The target was FabG, the 3-oxoacyl-(acyl-carrier-protein) reductase from Bacillota.

Target sequence: MRTVLITGASKGIGRQATEDFLAAGYNVIANFHTTKMDKSEYPSFQEHIEVIKADVSDYGQVEEMFKKGQVRFGNIDVVINNAAVNYAGLLSRMEEKDWDRIINVNLKGIFNVCKCAVPSMVYRKAGHIINISSMWGITGASCEVAYSVSKAGVIGFTKALAKELAPSNVYVNCVAPGIIQTDMNKAYTQQELEEMIPLGRIGKCRDVSEMLLFLADEKTSFITGQVFSVNGGTVI

Starting binder sequence: DERRRRAEQRLGRINLLMVIERFEENGLDGFDEEFYEYLREMAREYIGEDDAPFRERILEALEEMYEEAQEEAEDD

Here is the predicted structure of the unmutated complex.
């Protein structure tokens, strides 16, 4: 039975991925930081889930999370780096502490998690790392400069690490979602949605989770270093 | 050309709406007058005259957010 570690698992894409990986037969190490979650939310999977609080920007907390997860489930075969924080505002008004927080969670957090995961994967010559970027990491977004920088950095991180780990049969890929999980579907007409998103709807967290399951599957052993846009055609 | 222009306007519209969503979910800290005016200009730029009812709904939503942000600041 394979084990996946999912950061930012308490809501959104991370919560959906936790549900879907459990249903697919994985053991799941589900990380959260500020938005609480509890294993009692998964009554059918109590023996296959471990919920661990850790701030991914803090290397020591990530190291402890890996120790606990490895004690519970042994080897960690898949890592999904999904934890992220946002900031909206003009760059000229942004305080350094907010900039640092975005970079430390969205980029350093991925470094912290991968630094803990990679040695075992390299030794075993097996592993999958899937990083969650954003369409804003590809195009940039006004009023979200730090977020866009961090998500572009995730893409560069993915490509570089994929090249480094390919000789060890460790695959590193990126998923770049568009608009996912919002009440905008309820706020807008079908015509308005079609004008914004070619497929005519807001994405569901499962639209992203399906790609994560696909990339984690051992059958996809010729895919590494790639960026997969799941955005309904919004960015092509 | 026209197709590229429309795609860029679509992306700018989505950009604006995602920024609005951030504040609706996370609270109105930082929603000051300068930022409010910037978002109004985005709405005028990316939601054209052929979608005026939609633009007016967005402008109204921005105004409500700004008024709420001003009320929260007065409580401090």
């Amino acid at each position: 039975m394979r084990t996946v570690l999912i950061t930012g698992a308490s809501k959104g894409i991370g919560r959906q991925a936790t549900e879907d990986f459990l249903a697919a037969g994985y053991n799941v190490i589900a990380n959260f930081h500020t938005t609480k979650m509890d294993k009692s939310e998964y009554p059918s999977f109590q023996e296959h889930i471990e919920v661990i609080k850790a701030d991914v920007s803090d290397y020591g907390q990530v190291e402890e999370m890996f120790k606990k997860g490895q004690v519970r489930f042994g080897n960690i075969d898949v890592v999904i780096n999904n934890a992220a924080v946002n900031y909206a505002g003009l760059l000229s008004r942004m305080e350094e502490k907010d900039w640092d927080r975005i970079i430390n969670v969205n980029l350093k957090g991925i470094f912290n998690v991968c630094k803990c995961a990679v040695p075992s994967m390299v030794y075993r010559k097996a592993g999958h790392i899937i990083n969650i970027s954003s369409m804003w990491g590809i195009t940039g977004a006004s009023c979200e400069v730090a977020y866009s920088v961090s998500k572009a950095g995730v893409i560069g991180f993915t490509k570089a690490l994929a090249k480094e780990l390919a000789p060890s049969n460790v695959y590193v890929n990126c998923v770049a979602p568009g608009i996912i999980q919002t009440d905008m579907n309820k706020a807008y007409t079908q015509q308005e949605l079609e004008e914004m998103i070619p497929l005519g709807r807001i994405g569901k967290c499962r639209d992203v989770s399906e790609m994560l399951l696909f990339l984690a599957d051992e059958k996809t052993s010729f895919i590494t270093g790639q960026v997969f846009s799941v955005n309904g055609g919004t960015v092509i | 050309d026209e197709r590229r222009r429309r795609a860029e306007q679509r992306l700018g519209r989505i950009n604006l709406l995602m920024v609005i969503e951030r504040f609706e979910e996370n609270g109105l800290d930082g929603f000051d007058e300068e930022f409010y005016e910037y978002l109004r200009e985005m709405a005028r730029e990316y939601i054209g005259e052929d979608d005026a009812p939609f633009r007016e709904r967005i402008l109204e939503a921005l105004e409500e957010m700004y008024e709420e942000a001003q009320e929260e600041a007065e409580d401090d």

All structures and binding outcomes described here were predicted by computation, and none came from an experiment.

## Design 1: A7Q+R10K

In the binder's first helix, Ala7 had no stable contact, while Arg10 lay against target Glu195, Met196 and Pro198. A7Q+R10K likely made a better binder than the starting sequence, and this became the parent sequence. Gln7 hydrogen-bonded to the backbone of target Thr234, while Lys10 only grazed Met196. Glutamine's longer reach may have supplied an anchor, though neither swap was tried alone.

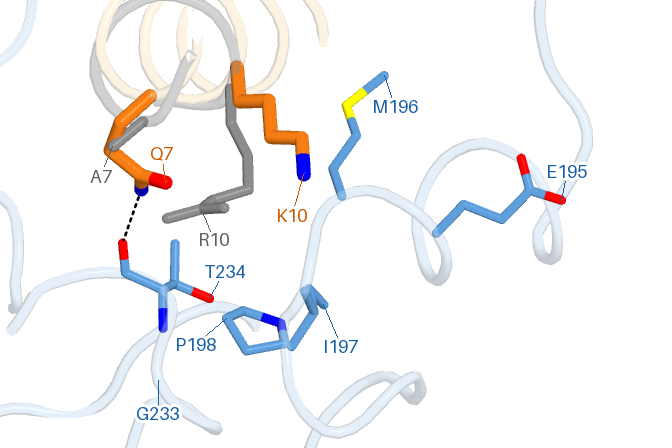
R10K and A7Q near target Glu195, Met196 and Thr234, with old side chains in gray, new ones in orange and target residues in blue. These views use one predicted model apiece and draw its polar contacts as dashes; the text counts only contacts that most of the models share.

## Design 2: E21P+R57M

Binder Glu21, in helix 1, rested on target Thr182. Arg57, in helix 3, formed a salt bridge with target Glu192 and a hydrogen bond to the Ala187 backbone. With E21P+R57M, the binder appeared to bind far less tightly. Pro21 made no lasting contact, and Met57 leaned on target Tyr188 without replacing either polar bond. Proline probably also strained the helix.

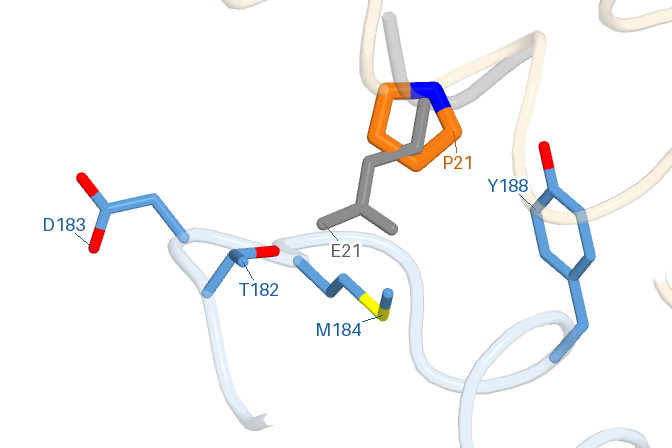
E21P beside target Thr182, Asp183 and Met184.

## Design 3: E21A+D51K+D75N

Binder Glu21 again started against target Thr182, while Asp51, in a loop, and Asp75, at the end of helix 3, had no settled partners. E21A+D51K+D75N was expected to raise affinity, and all three swaps were carried forward. Ala21 fitted against target Met184, Lys51 paired with Glu195, and Asn75 stayed free. Binder Lys10 also gained a hydrogen bond to the target's Thr234 backbone. Shedding negative charge plausibly suited a surface bearing Asp183, Glu192 and Glu195.

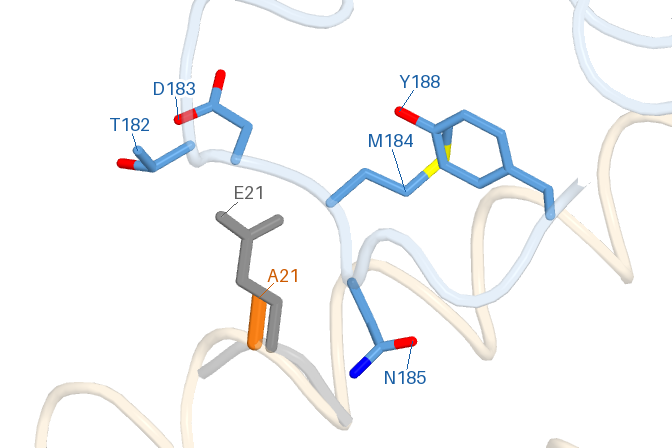
E21A beside target Thr182, Met184 and Asn185.

## Design 4: Y38L+F54Y+R57L

Binder Tyr38, in helix 2, covered target Leu90 and Cys143 and hydrogen-bonded to Ser142. In helix 3, Phe54 sat on target Ala187, Tyr188 and Glu192, and Arg57 paired with Glu192. Y38L+F54Y+R57L likely disfavored complex formation strongly. Leu38 hardly reached its neighbors, Tyr54 kept Tyr188 and Glu192, and Leu57 settled on Tyr188. The leucines could supply neither the hydrogen bond nor the salt bridge, which may explain the drop.

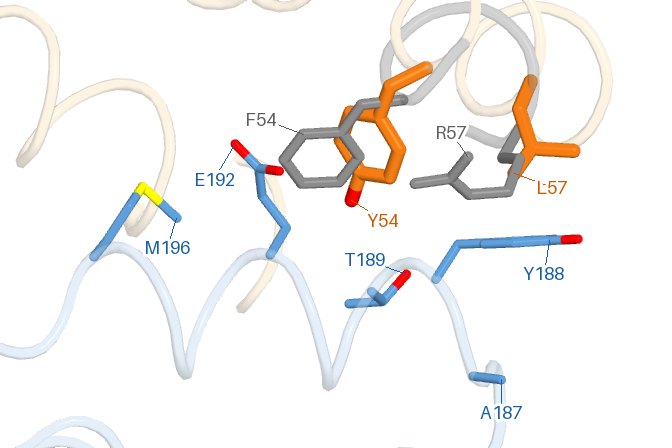
F54Y and R57L near target Ala187, Tyr188 and Glu192.

## Design 5: F35P+F54H

Binder Phe35, in helix 2, lay over target Gly89, Leu90 and Cys143, and Phe54 over Ala187, Tyr188 and Glu192. F35P+F54H likely made a much poorer binder than the parent sequence. No reliable bound arrangement emerged, so there were no contacts to read. Proline could have disturbed helix 2, and histidine offered a smaller, more polar ring.

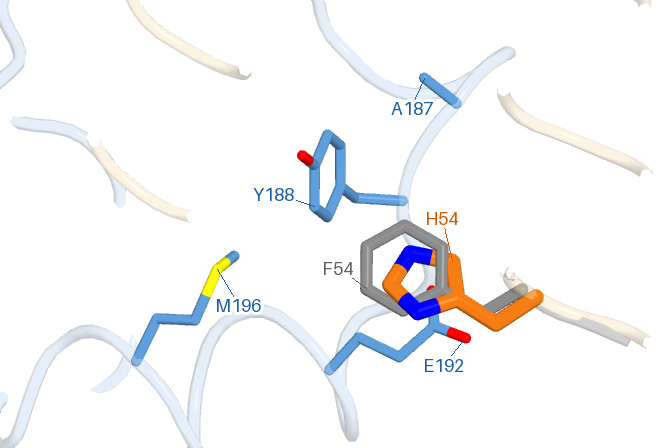
F54H near target Ala187, Tyr188 and Glu192.

## Design 6: R22L+E34Q

Binder Arg22, in helix 1, touched target Asn86 and Ala88 and formed a salt bridge with Glu144. Glu34, in helix 2, touched target Leu90 and paired with Arg93. With R22L+E34Q, the binder appeared to bind about as tightly, and the parent sequence was kept. Leu22 retained only Asn86, while Gln34 stayed on Leu90 and hydrogen-bonded to Arg93. Neither salt bridge seemed essential, perhaps because the neutral amide stood in for one.

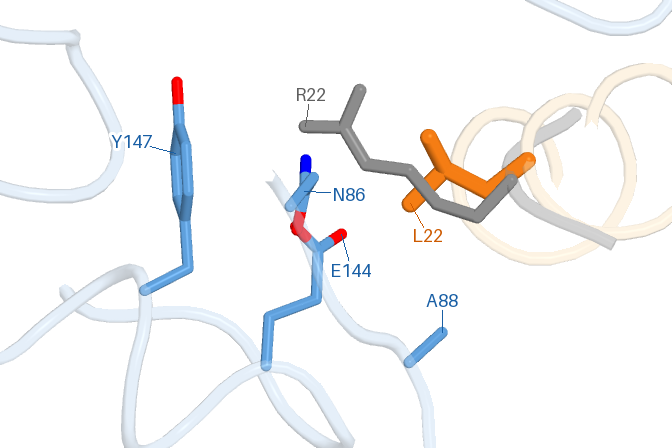
R22L near target Asn86, Ala88 and Glu144.

## Design 7: F23R+M42E

Binder Phe23, in helix 1, rested on target Ala88, and Met42, in helix 2, just brushed Ser142. F23R+M42E was expected to lower affinity sharply. Glu42 gained a hydrogen bond to Ser142, but Arg23 found no partner, and binder Leu17 and Ile20 slipped off target Asn185. Replacing two hydrophobic side chains with charges may have loosened the packing that positioned the helices.

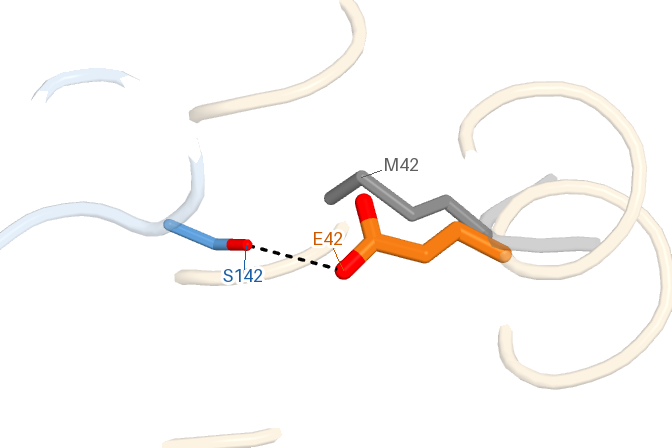
M42E beside target Ser142.

## Design 8: L17M+A21P

Binder Leu17, midway along helix 1, nestled against target Met184, Asn185 and Met196, with a backbone-to-backbone hydrogen bond to Asn185. Ala21 touched Met184. L17M+A21P likely disfavored complex formation heavily, and the complex could not be modelled with confidence. Proline at 21 was the natural suspect, since it lacks the amide hydrogen that would bond to residue 17 within the helix, but methionine could not be cleared.

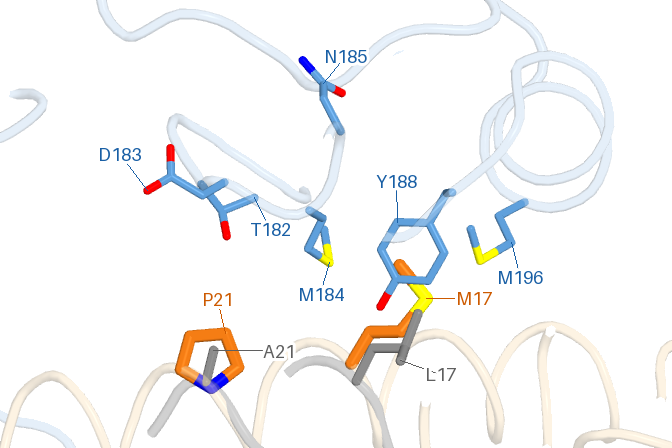
L17M and A21P near target Met184, Asn185 and Met196.

## Design 9: E34N+F54R

Binder Glu34 contacted target Leu90 and Arg93, and Phe54 lay on Ala187, Tyr188 and Glu192. E34N+F54R likely gave a far poorer binder than the parent sequence. Asn34, shorter than the glutamine tolerated earlier, scarcely reached either partner. Arg54 formed salt bridges with Glu192 and Glu195 but left Tyr188, and binder Leu17 lost its packing on the target. The new charge pairs apparently did not make up for these losses.

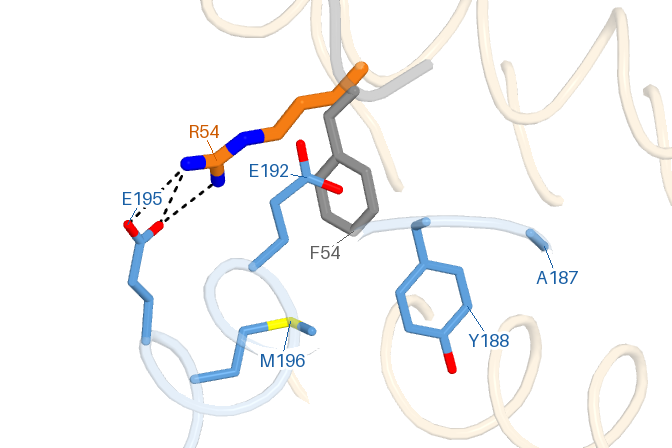
F54R near target Tyr188, Glu192 and Glu195.

## Design 10: V19R+F54Y+R57V

Binder Val19, in helix 1, touched target Glu144, while Phe54 and Arg57 held the patch around Tyr188 and Glu192. With V19R+F54Y+R57V, the binder appeared to bind much less tightly. Its placement was too uncertain to show whether Arg19 could pair with Glu144. Valine at 57 could not bridge to Glu192 and is a poor helix former, either of which may have contributed.

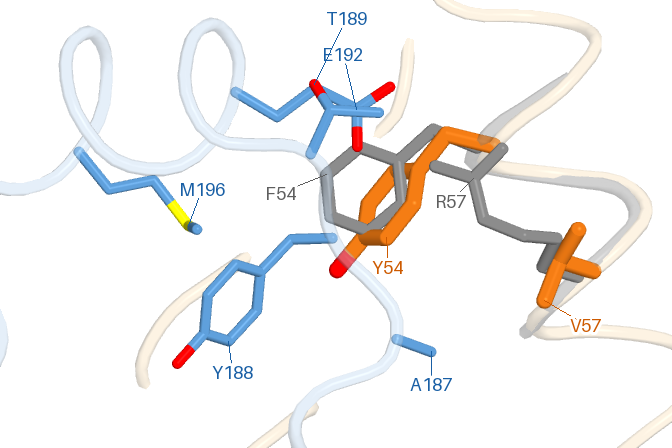
F54Y and R57V, laid onto the earlier design's pose, near target Tyr188 and Glu192.

## Design 11: L17W+R57K

Binder Leu17 sat against target Met184, Asn185 and Met196, and Arg57 paired with Glu192. L17W+R57K was expected to reduce affinity greatly. Trp17 reached target Ile179, Met184, Tyr188 and Ile202 but lost the backbone bond to Asn185. Lys57 merely skimmed Ala187, with no salt bridge despite its charge. The bulky indole may have shifted the helix against this loop, and lysine may have lacked arginine's reach.

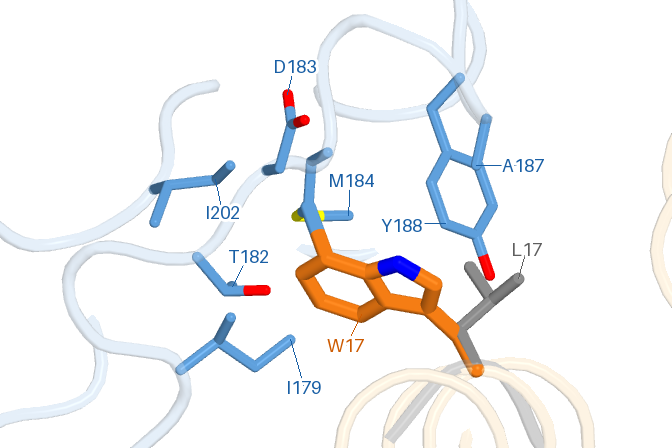
L17W among target Ile179, Met184, Tyr188 and Ile202.

## Design 12: M18I+V19A

In helix 1, binder Met18 lay against target Trp136, Asp183 and Met184, and Val19 against Glu144. M18I+V19A likely disfavored complex formation by a wide margin. Ile18 kept Trp136 and met Ile179 but let go of Asp183 and Met184, while Ala19 made only glancing contacts. Both new side chains were shorter, and probably filled the space less well.

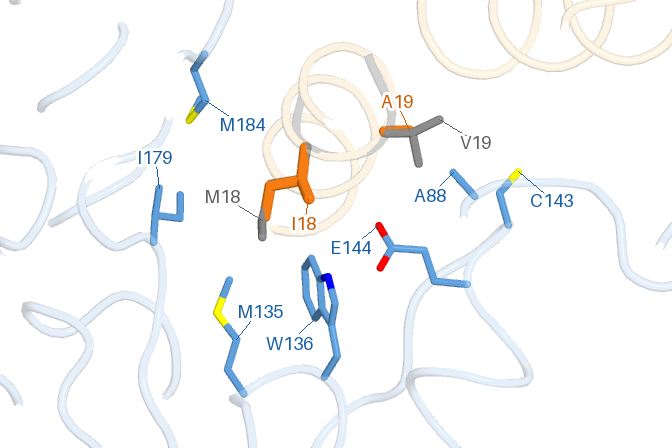
M18I and V19A near target Trp136, Glu144, Ile179 and Met184.

## Design 13: F35L+A61I

Binder Phe35 covered target Gly89, Leu90 and Cys143, while Ala61, in helix 3, had no persistent contact. F35L+A61I likely made a better binder, and it became the new parent sequence. Leu35 kept only Gly89, and Ile61 lightly touched target Asn185 and Ala187. These contacts did not explain the gain, although better packing within the binder was one possibility.

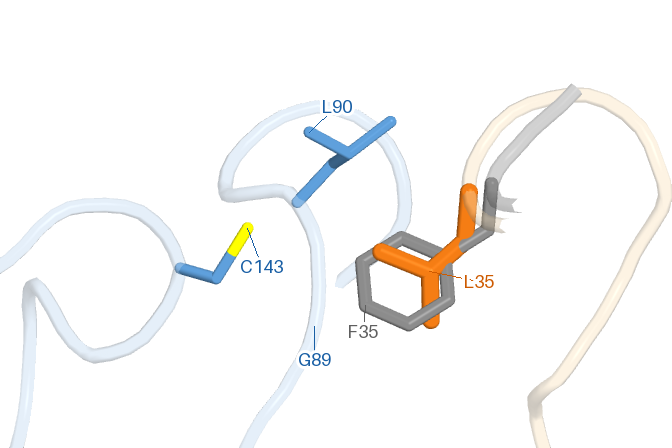
F35L beside target Gly89, Leu90 and Cys143.

## Design 14: K10S+F54S

Binder Lys10 lay along target Met196 and hydrogen-bonded to the Thr234 backbone, and Phe54 rested on Tyr188 and Glu192. With K10S+F54S, the binder appeared to bind far more weakly. Ser10 only grazed Met196, Ser54 lost touch with the target, and binder Ile14 and Leu17 came away from target Met184. Serine was presumably too short to stand in at these positions.

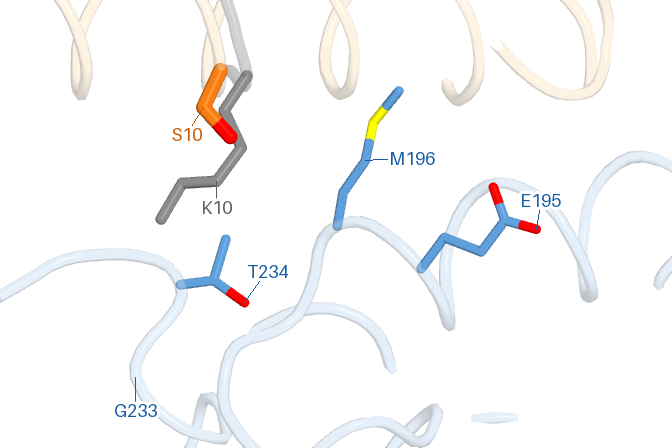
K10S near target Met196 and Thr234.

## Design 15: N15A+L39N+F54Y

Binder Asn15, in helix 1, fitted against target Trp136, Ala141 and Ser142 and hydrogen-bonded to the Ser142 backbone. Leu39, in helix 2, brushed target Cys143, and Phe54 sat on Tyr188 and Glu192. N15A+L39N+F54Y was expected to lower affinity steeply, and no dependable complex was obtained. Alanine could not make the Asn15 side-chain bond, and Asn39 may have weakened the binder's core. Tyr54 had appeared only alongside other swaps, so its own effect remained unclear.

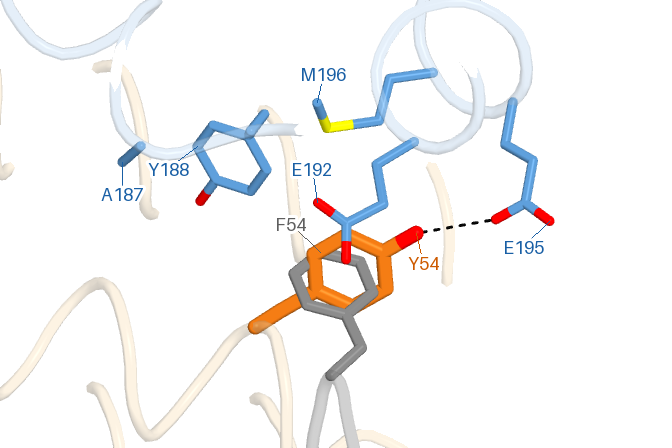
F54Y near target Tyr188, Glu192 and Met196.

## Design 16: K10R+Y38H

Binder Lys10 engaged target Met196 and Thr234, while Tyr38 lay on Leu90 and Cys143 and hydrogen-bonded to Ser142. K10R+Y38H likely left complex formation essentially unaffected, and was not carried forward. Arg10 bonded to the backbones of both Met196 and Thr234. His38 lost Cys143 but kept Leu90 and the Ser142 bond. Each replacement seemed to preserve the chemistry that mattered, though a gain and a loss could also have cancelled.

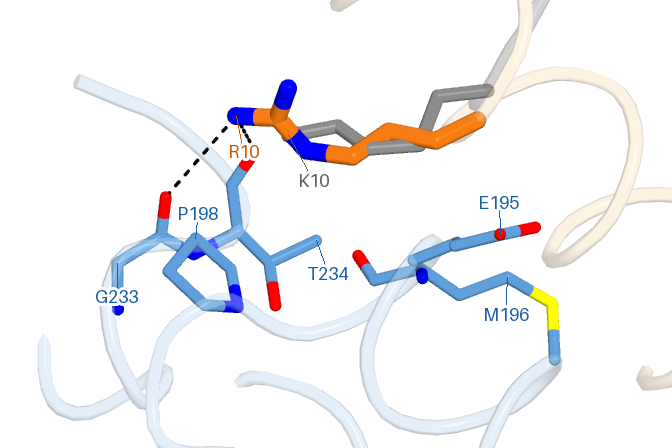
K10R near target Glu195, Met196 and Thr234.

## Design 17: Q7R+L11V

In helix 1, binder Gln7 hydrogen-bonded to the target's Thr234 backbone, and Leu11 lightly touched Trp136, Thr234 and Val235. Q7R+L11V likely made a poorer binder than the parent sequence. Val11 settled on Trp136, but Arg7 had no stable partner, and binder Leu17 lost its backbone bond to target Asn185. The loss of those hydrogen bonds probably outweighed the added packing.

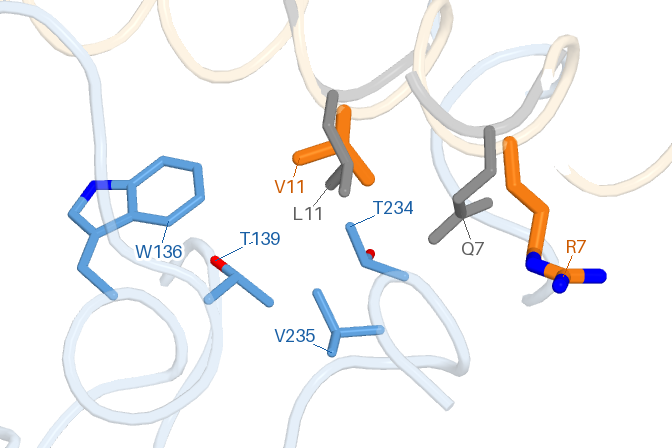
L11V and Q7R near target Trp136, Thr234 and Val235.

## The overall best design

Design 13 was the best, carrying A7Q+R10K+E21A+F35L+D51K+A61I+D75N. It was predicted to bind far better than the starting sequence, with a confidently modelled interface.

Final binder sequence: DERRRRQEQKLGRINLLMVIARFEENGLDGFDEELYEYLREMAREYIGEDKAPFRERILEILEEMYEEAQEEAEND

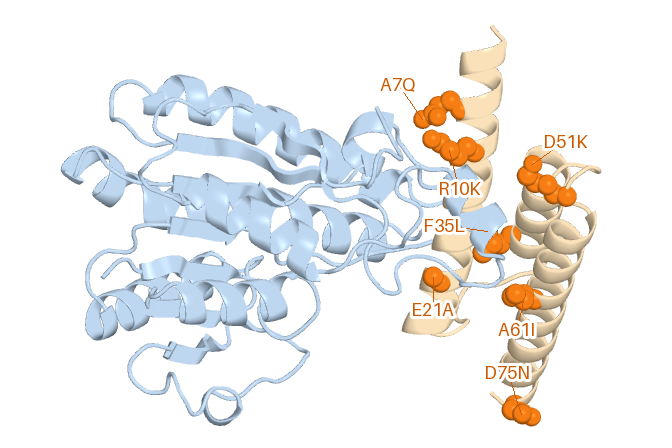
The whole final complex, with the target in pale blue, the binder in pale orange and side chains that differ from the start as orange spheres.

## What this target wants from a binder

The predictions favored a hydrophobic face on helix 1, with binder Ile14, Leu17 and Met18 set against target Trp136, Ile179, Met184 and Met196, and a small alanine at 21. Around that face they favored side chains able to bond to the target backbone: Gln7 and a lysine or arginine at 10 for Thr234, and Asn15 for Ser142.

On helix 2, the favored binder residues were leucine at 35, a hydrogen-bonding ring at 38 for target Ser142, and glutamate or glutamine at 34 for target Arg93. Near the target's Tyr188, Glu192 and Glu195, the predictions favored Phe54, Arg57 and Lys51. Every design that replaced Phe54 or Arg57 was predicted to bind far worse, although each carried other swaps too.

The predictions argued against proline in the contact helices, added bulk at 17, shorter side chains at 18 and 19 together, and trading hydrophobic residues such as Phe23, Met42 or Phe54 for charges, even when a new polar bond formed.